Researcher: The target is a DUF1456 family protein from Salmonella enterica: MNLNSNLKLLASALDLTRRDIAEIVTLGGVAVSSSRADSWMRSPVATKEAMENSGAVHRLGRYREMNEFEFTAFCVGLKLWIDKQHPQE

The starting nanobody, numbered sequentially along its chain, is: QVQLQESGGGLVQSGGSLRLSCAASRNISRFNNMGWYRQAPGNQRELVASIFSVGYIYYVDSVKGRFTISRDIAENTVYLQMNSLNPEDTAVYYCKGFRVTSDRITDYWGKGTQVTVSS

Computed backbone of the complex, before any changes:
Amino acid sequence: MNLNSNLKLLASALDLTRRDIAEIVTLGGVAVSSSRADSWMRSPVATKEAMENSGAVHRLGRYREMNEFEFTAFCVGLKLWIDKQHPQE
Amino acid sequence: QVQLQESGGGLVQSGGSLRLSCAASRNISRFNNMGWYRQAPGNQRELVASIFSVGYIYYVDSVKGRFTISRDIAENTVYLQMNSLNPEDTAVYYCKGFRVTSDRITDYWGKGTQVTVSS
Repeated sequence: MNLNSNLKLLASALDLTRRDIAEIVTLGGVAVSSSRADSWMRSPVATKEAMENSGAVHRLGRYREMNEFEFTAFCVGLKLWIDKQHPQE
Repeated sequence: QVQLQESGGGLVQSGGSLRLSCAASRNISRFNNMGWYRQAPGNQRELVASIFSVGYIYYVDSVKGRFTISRDIAENTVYLQMNSLNPEDTAVYYCKGFRVTSDRITDYWGKGTQVTVSS
């Protein structure tokens, strides 16, 4: 199971921006930036191919795997974030 | 301002057990996340175990089945029960609280407690 793919699916379903994702994960208990959220949303294949074709190994905007701690914070934060968007009462 | 104070560290032989406590000066229910981190000499501080505001618990793989994080909200205390200790667990252990408010994000750290596991 790939946590980055699950994040992408949820972000697409809920129309979340990189900024929204960073806010959600932070609300859930792990401080992250929009740049870190972007790194989770990038294509690992396209990034690898670009590095291989150009020989550049230090390019900005690199793909980064999301770990279980970060994904858990996203899930916790998503519940809290949705509650703020749709308060009961 | 929240103050965190760890206790329960010490010297223990391999295979032994220790229980760490982290006493908070304010309600621990205010934290979005609380947890234990550790730092061995020459290494970066690393996450060990965490408990989220909703009660979900996370452990790093190296401690699963051996360590147990818990909290007592009435006593404003978070615990780390460490069983089956080995020398690789030797480190300074830190308690962390993480809080998000509408206007800021704050980390609260304890001063640390030394855990030394001899072979």

Modeller: The structures and binding effects are all predictions rather than measurements, and they may be mistaken.

Researcher: What does R30S/N33A/S53A do to the nanobody?

Modeller: Computed binding goes down. In the binder's CDR1, N33 rests against target G29 and R30 has no lasting contact, while S53 in CDR2 only grazes target V76. The variant cannot be placed reliably on the target. Trimming N33 may remove useful packing, but the three effects cannot be separated.

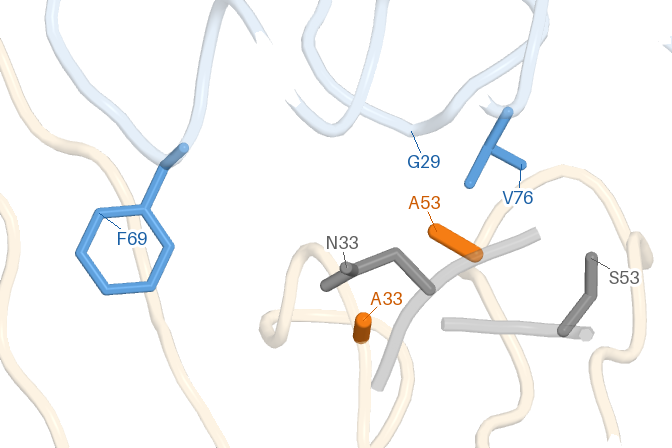
Binder replacements N33A and S53A near target G29, F69 and V76, with old side chains in gray, new ones in orange and target residues in blue. In every panel, a dashed line is a polar contact in that particular model; the description keeps to bonds found in a majority of the models.

Researcher: How about Y56V, in CDR2 of the starting design?

Modeller: It is expected to hurt. The binder's tyrosine lies against T72 on a target helix, and with valine no dependable binding arrangement emerges. In this background, the shorter side chain may fail to make up for the ring's lost contact.

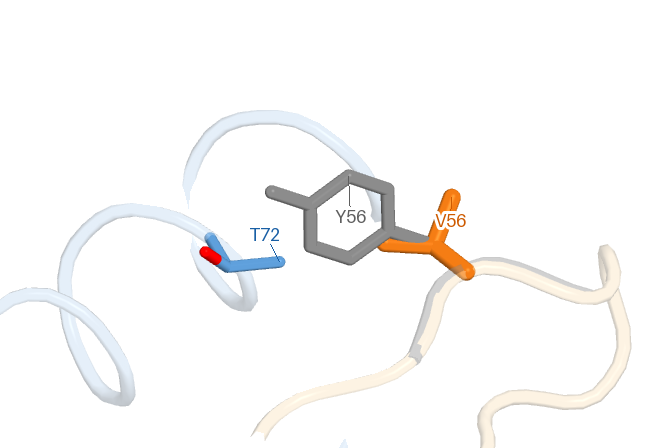
Y56V beside target T72, with the variant laid onto the earlier design's pose.

Researcher: And S50I, also in CDR2?

Modeller: Predicted affinity decreases. The binder's small serine sits against target F69, and the isoleucine variant has no clear placement. A hydrophobic side chain might seem a natural partner for phenylalanine, but there may be too little room for its branched bulk.

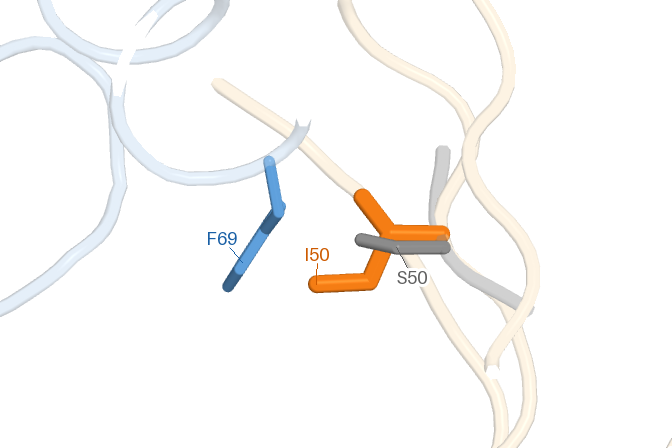
The binder's S50I replacement next to target F69.

Researcher: What happens with S53G?

Modeller: The predicted effect is negative. Binder S53 only brushes target V76, so that contact hardly explains why the complex becomes uncertain with glycine. One possibility is that glycine makes CDR2 more flexible, unsettling its neighbours.

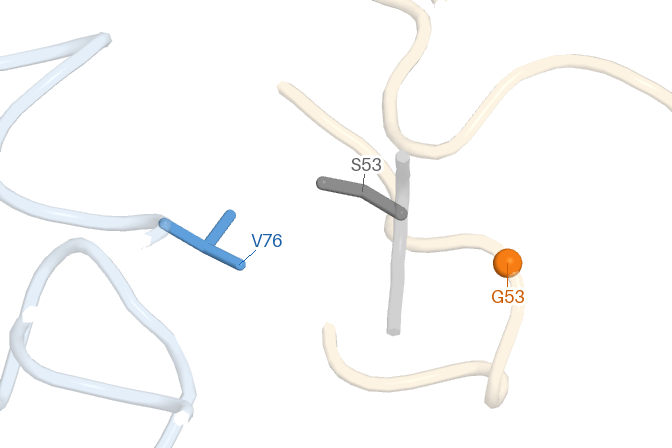
S53G on the binder, shown with target V76.

Researcher: Suppose the starting design takes S50R/F52Y/I105V.

Modeller: That combination is predicted to be deleterious. Binder F52 nestles among target G28, F69, T72, A73 and V76, while S50 meets target F69 and I105, in CDR3, meets target T26. The variant's contacts cannot be read with confidence. A long, charged arginine could crowd this largely nonpolar patch, but no single replacement can be blamed.

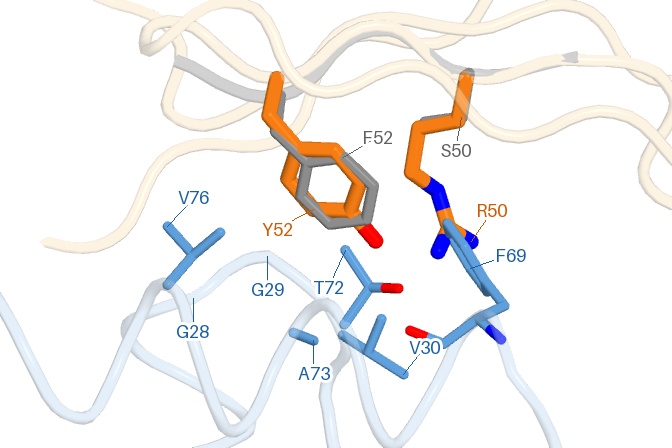
F52Y and S50R overlaid on the earlier design's pose, near target G28, F69, T72, A73 and V76.

Researcher: What about S53G/Y58G/F98W?

Modeller: Computed binding goes down here too, and no reliable complex results. Binder Y58 in CDR2 lies against target E68 and F69, and F98 in CDR3 covers target T26, G29 and A31. The variant removes the first ring and enlarges the second. It also includes S53G, already unfavorable alone, so the cost of either ring change is unknown.

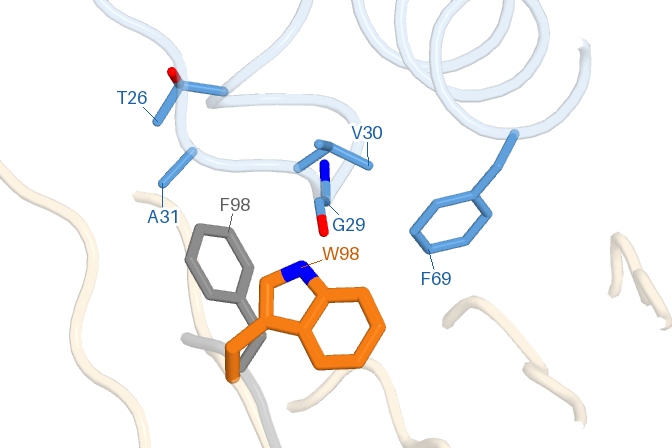
F98W superimposed on the earlier design's pose, with target T26, G29, V30, A31 and F69.

Researcher: And S50Y/F52G/I105K?

Modeller: Together they are expected to hurt. They put a large ring where serine meets target F69, strip away the binder's broadly contacting F52 side chain, and add a charge near target T26. Any of these might contribute, and the variant's position is too uncertain to tell which.

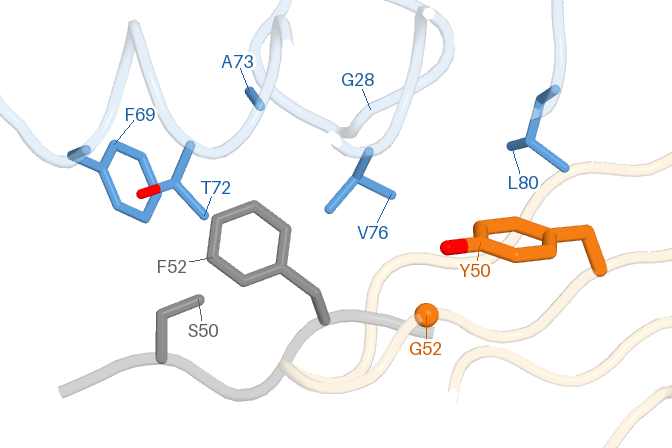
F52G and S50Y among target G28, F69, T72, A73, V76 and L80.

Researcher: What does F52S do by itself?

Modeller: Predicted affinity decreases, so the starting sequence remains the best design so far. The variant finds no convincing fit. A small, polar serine probably cannot cover the helical surface formed by target F69, T72, A73 and V76 as phenylalanine does.

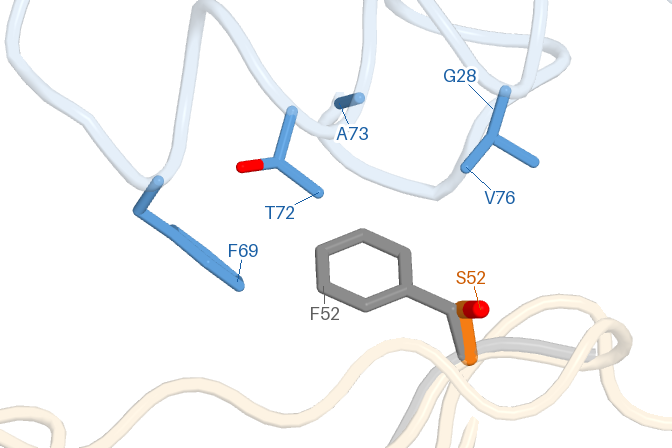
F52S placed on the earlier design's pose, with target G28, F69, T72, A73 and V76.

Researcher: How does I105T in CDR3 fare?

Modeller: Computed binding goes up, and this becomes the best design so far. Isoleucine presses against target T26, whereas the smaller, more polar threonine only skims it. The contacts do not explain the gain, though they suggest that close hydrophobic packing is dispensable here.

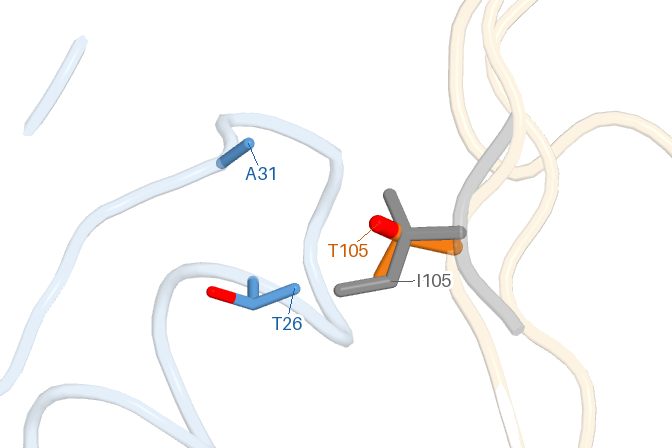
The binder's I105T replacement with target T26 and A31.

Researcher: With T105 in place, what does Y56V do?

Modeller: Now it is predicted to be beneficial, and it is kept. The binder trades tyrosine's contact with target T72 for valine's with target V76, about a helical turn away, a plausible nonpolar pairing. Since the same replacement is unfavorable in the starting design, its value seems to depend on the rest of the binder.

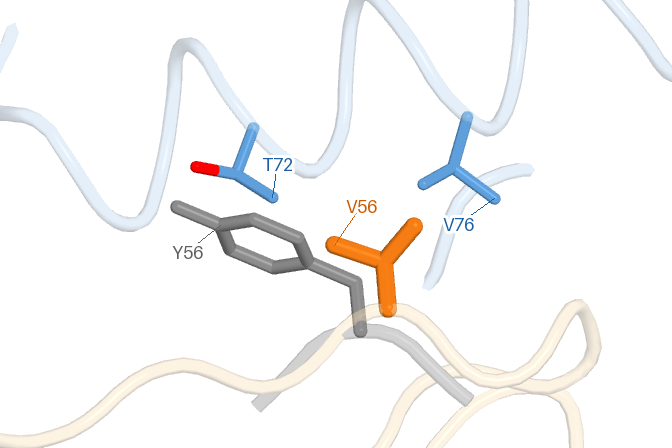
Y56V shown with target T72 and V76.

Researcher: From there, what about V56Y/Y58F/T105I?

Modeller: The predicted effect is negative. Binder Y56 touches target T72 and V76, I105 regains its packing against target T26, and F58 meets target E68 and F69 just as tyrosine does. More contact therefore need not mean better computed binding. Undoing both earlier gains could account for the result, leaving the role of Y58's hydroxyl unresolved. V56, Y58 and T105 stay.

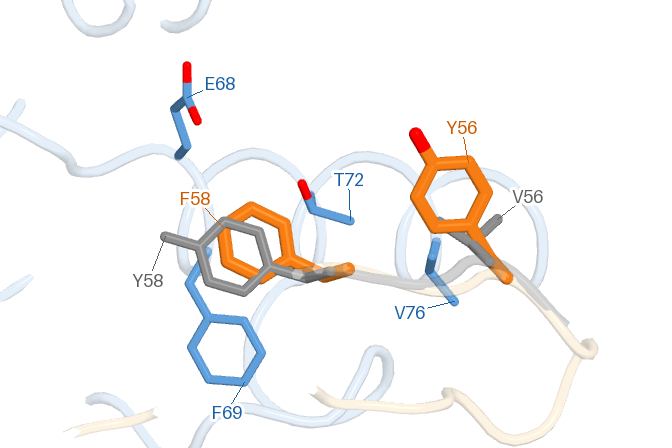
Y58F and V56Y alongside target E68, F69, T72 and V76.

Researcher: What does S50M do to the best design so far?

Modeller: Predicted affinity decreases sharply. Serine's contact with target F69 gives way to a complex with no trustworthy arrangement. Flexible methionine and branched isoleucine are both unfavorable as single replacements, which suggests that binder position 50 needs to stay small.

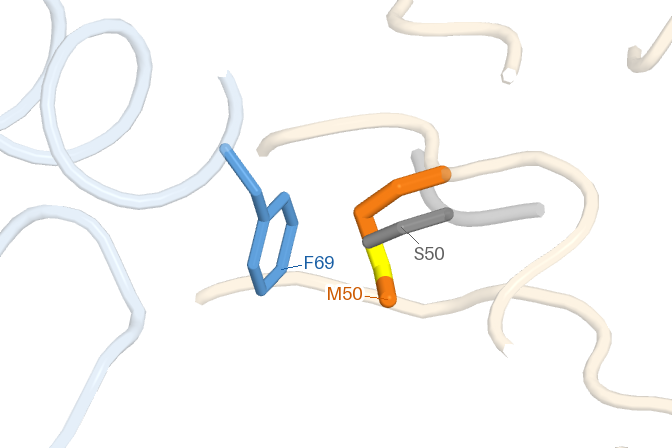
S50M on the binder beside target F69.

Researcher: And F52M?

Modeller: It is expected to hurt. Methionine still reaches target F69, T72, A73 and V76 but loses target G28, while binder V100 in CDR3 gains a contact with target L27. A flexible chain may fill this site less well than a flat, rigid ring.

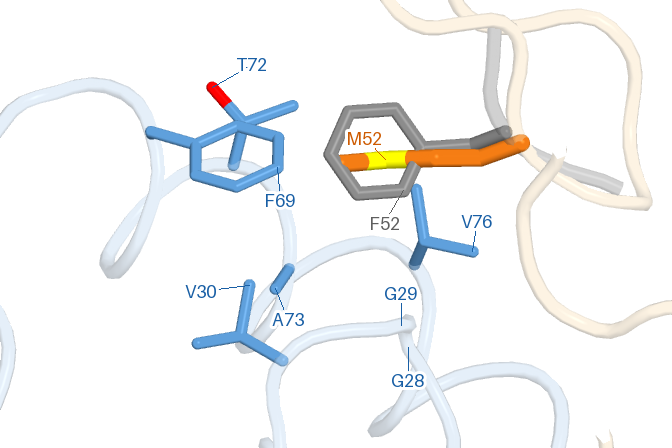
F52M surrounded by target G28, G29, V30, F69, T72, A73 and V76.

Researcher: What about F52Y alone?

Modeller: Predicted affinity increases, and Y52 joins V56 and T105 in the best design so far. Tyrosine keeps the packing against target F69, T72, A73 and V76 and adds a hydrogen bond to the backbone of F69. It too loses target G28, so that contact appears dispensable. The likely advantage is an aromatic ring combined with a polar anchor. The earlier result for S50R/F52Y/I105V is thus a poor guide to this replacement alone.

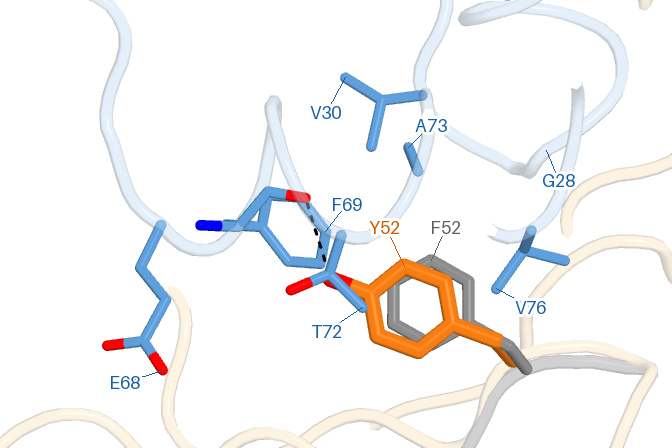
F52Y with target G28, V30, E68, F69, T72, A73 and V76.

Researcher: How does N33H/R99I/D103G do on that design?

Modeller: It is predicted to be strongly deleterious. Binder N33 both rests on target G29 and hydrogen-bonds to its backbone. Histidine keeps the packing and reaches target F69, but the bond disappears, as does binder F98's contact with target V30. CDR3 positions 99 and 103 make no persistent target contact before or after. The missing bond may matter, though indirect effects through CDR3 are also possible.

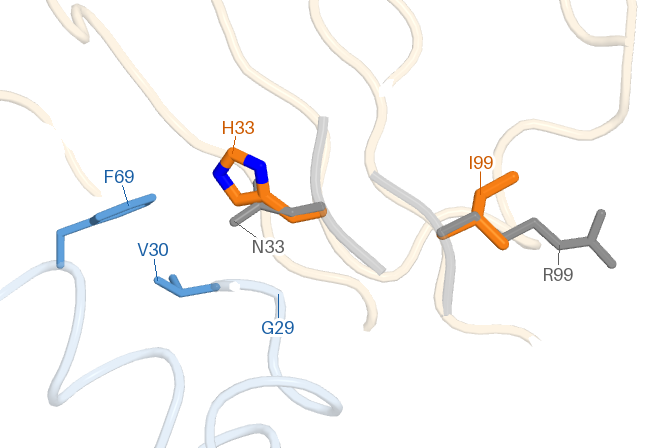
N33H and R99I, shown with target G29, V30 and F69.

Researcher: And N33H without the other two?

Modeller: Computed binding goes down steeply, so the best design so far is unchanged. Asparagine has its backbone bond to target G29, whereas the histidine variant cannot be positioned with any certainty. In this setting, the bulkier ring may struggle to meet the target loop at a suitable angle.

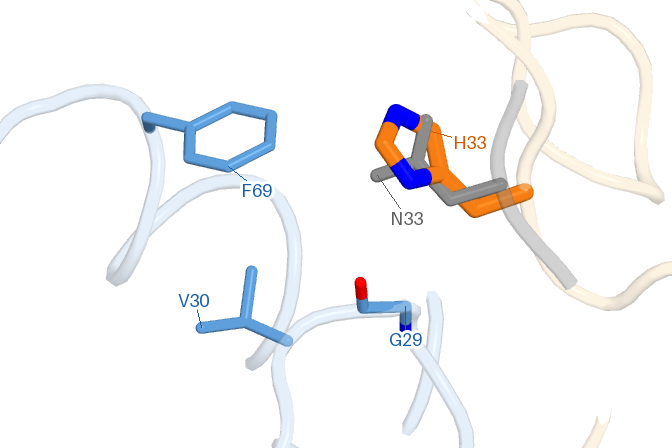
N33H near target G29, V30 and F69.

Researcher: What happens with N33H/I57P/D103G?

Modeller: The predicted effect is positive, and all three are kept. Here binder H33 preserves both the packing and the backbone hydrogen bond at target G29 while also touching target F69. Binder F98 again loses target V30, so that loss alone is unlikely to explain the drop with N33H/R99I/D103G. Neither binder position 57, in CDR2, nor 103 steadily touches the target before or after. Proline restricts a backbone and glycine loosens it, so they may help histidine settle, but that is an inference and no replacement earns the credit alone.

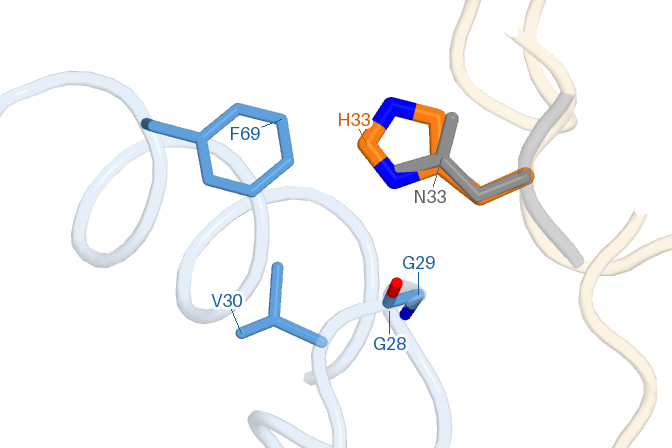
N33H with target G28, G29, V30 and F69.

Researcher: Which design is best overall?

Modeller: The one carrying N33H/F52Y/Y56V/I57P/D103G/I105T. Its computed binding is far better than the starting design's, and its interface is modelled with confidence. Its sequence is: QVQLQESGGGLVQSGGSLRLSCAASRNISRFNHMGWYRQAPGNQRELVASIYSVGVPYYVDSVKGRFTISRDIAENTVYLQMNSLNPEDTAVYYCKGFRVTSGRTTDYWGKGTQVTVSS

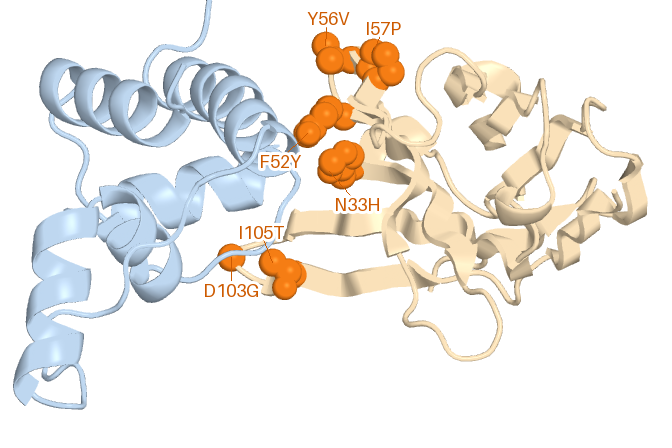
The whole final complex, with the target in pale blue, the binder in pale orange and side chains that differ from the start as orange spheres.

Researcher: What does this target want from a binder?

Modeller: The predictions favor aromatic and nonpolar packing, anchored by hydrogen bonds to the target's backbone. On the helical face, binder Y52 covers target T72, A73 and V76 and bonds to the backbone of F69. Around it, the binder's aromatic Y58 meets target E68 and F69, framework L47 meets target F69, and V54 meets target V76.

Along the neighbouring helix end and loop, they favor side chains able to hydrogen-bond: binder N32 to the backbone of target L27, and residue 33 to that of target G29. Histidine is favored there only alongside P57 and G103; otherwise asparagine is the safer choice. Binder F98 adds hydrophobic cover over target G29 and A31, as V100 does over target T26. Threonine is preferred at binder position 105, and valine at 56 once that threonine is present, although neither keeps a firm contact in the final complex.

The predictions argue against bulk at binder position 50, glycine at 53 and giving up the aromatic ring at 52. They also caution against assuming that a replacement at 33 or 56 behaves the same way in every background.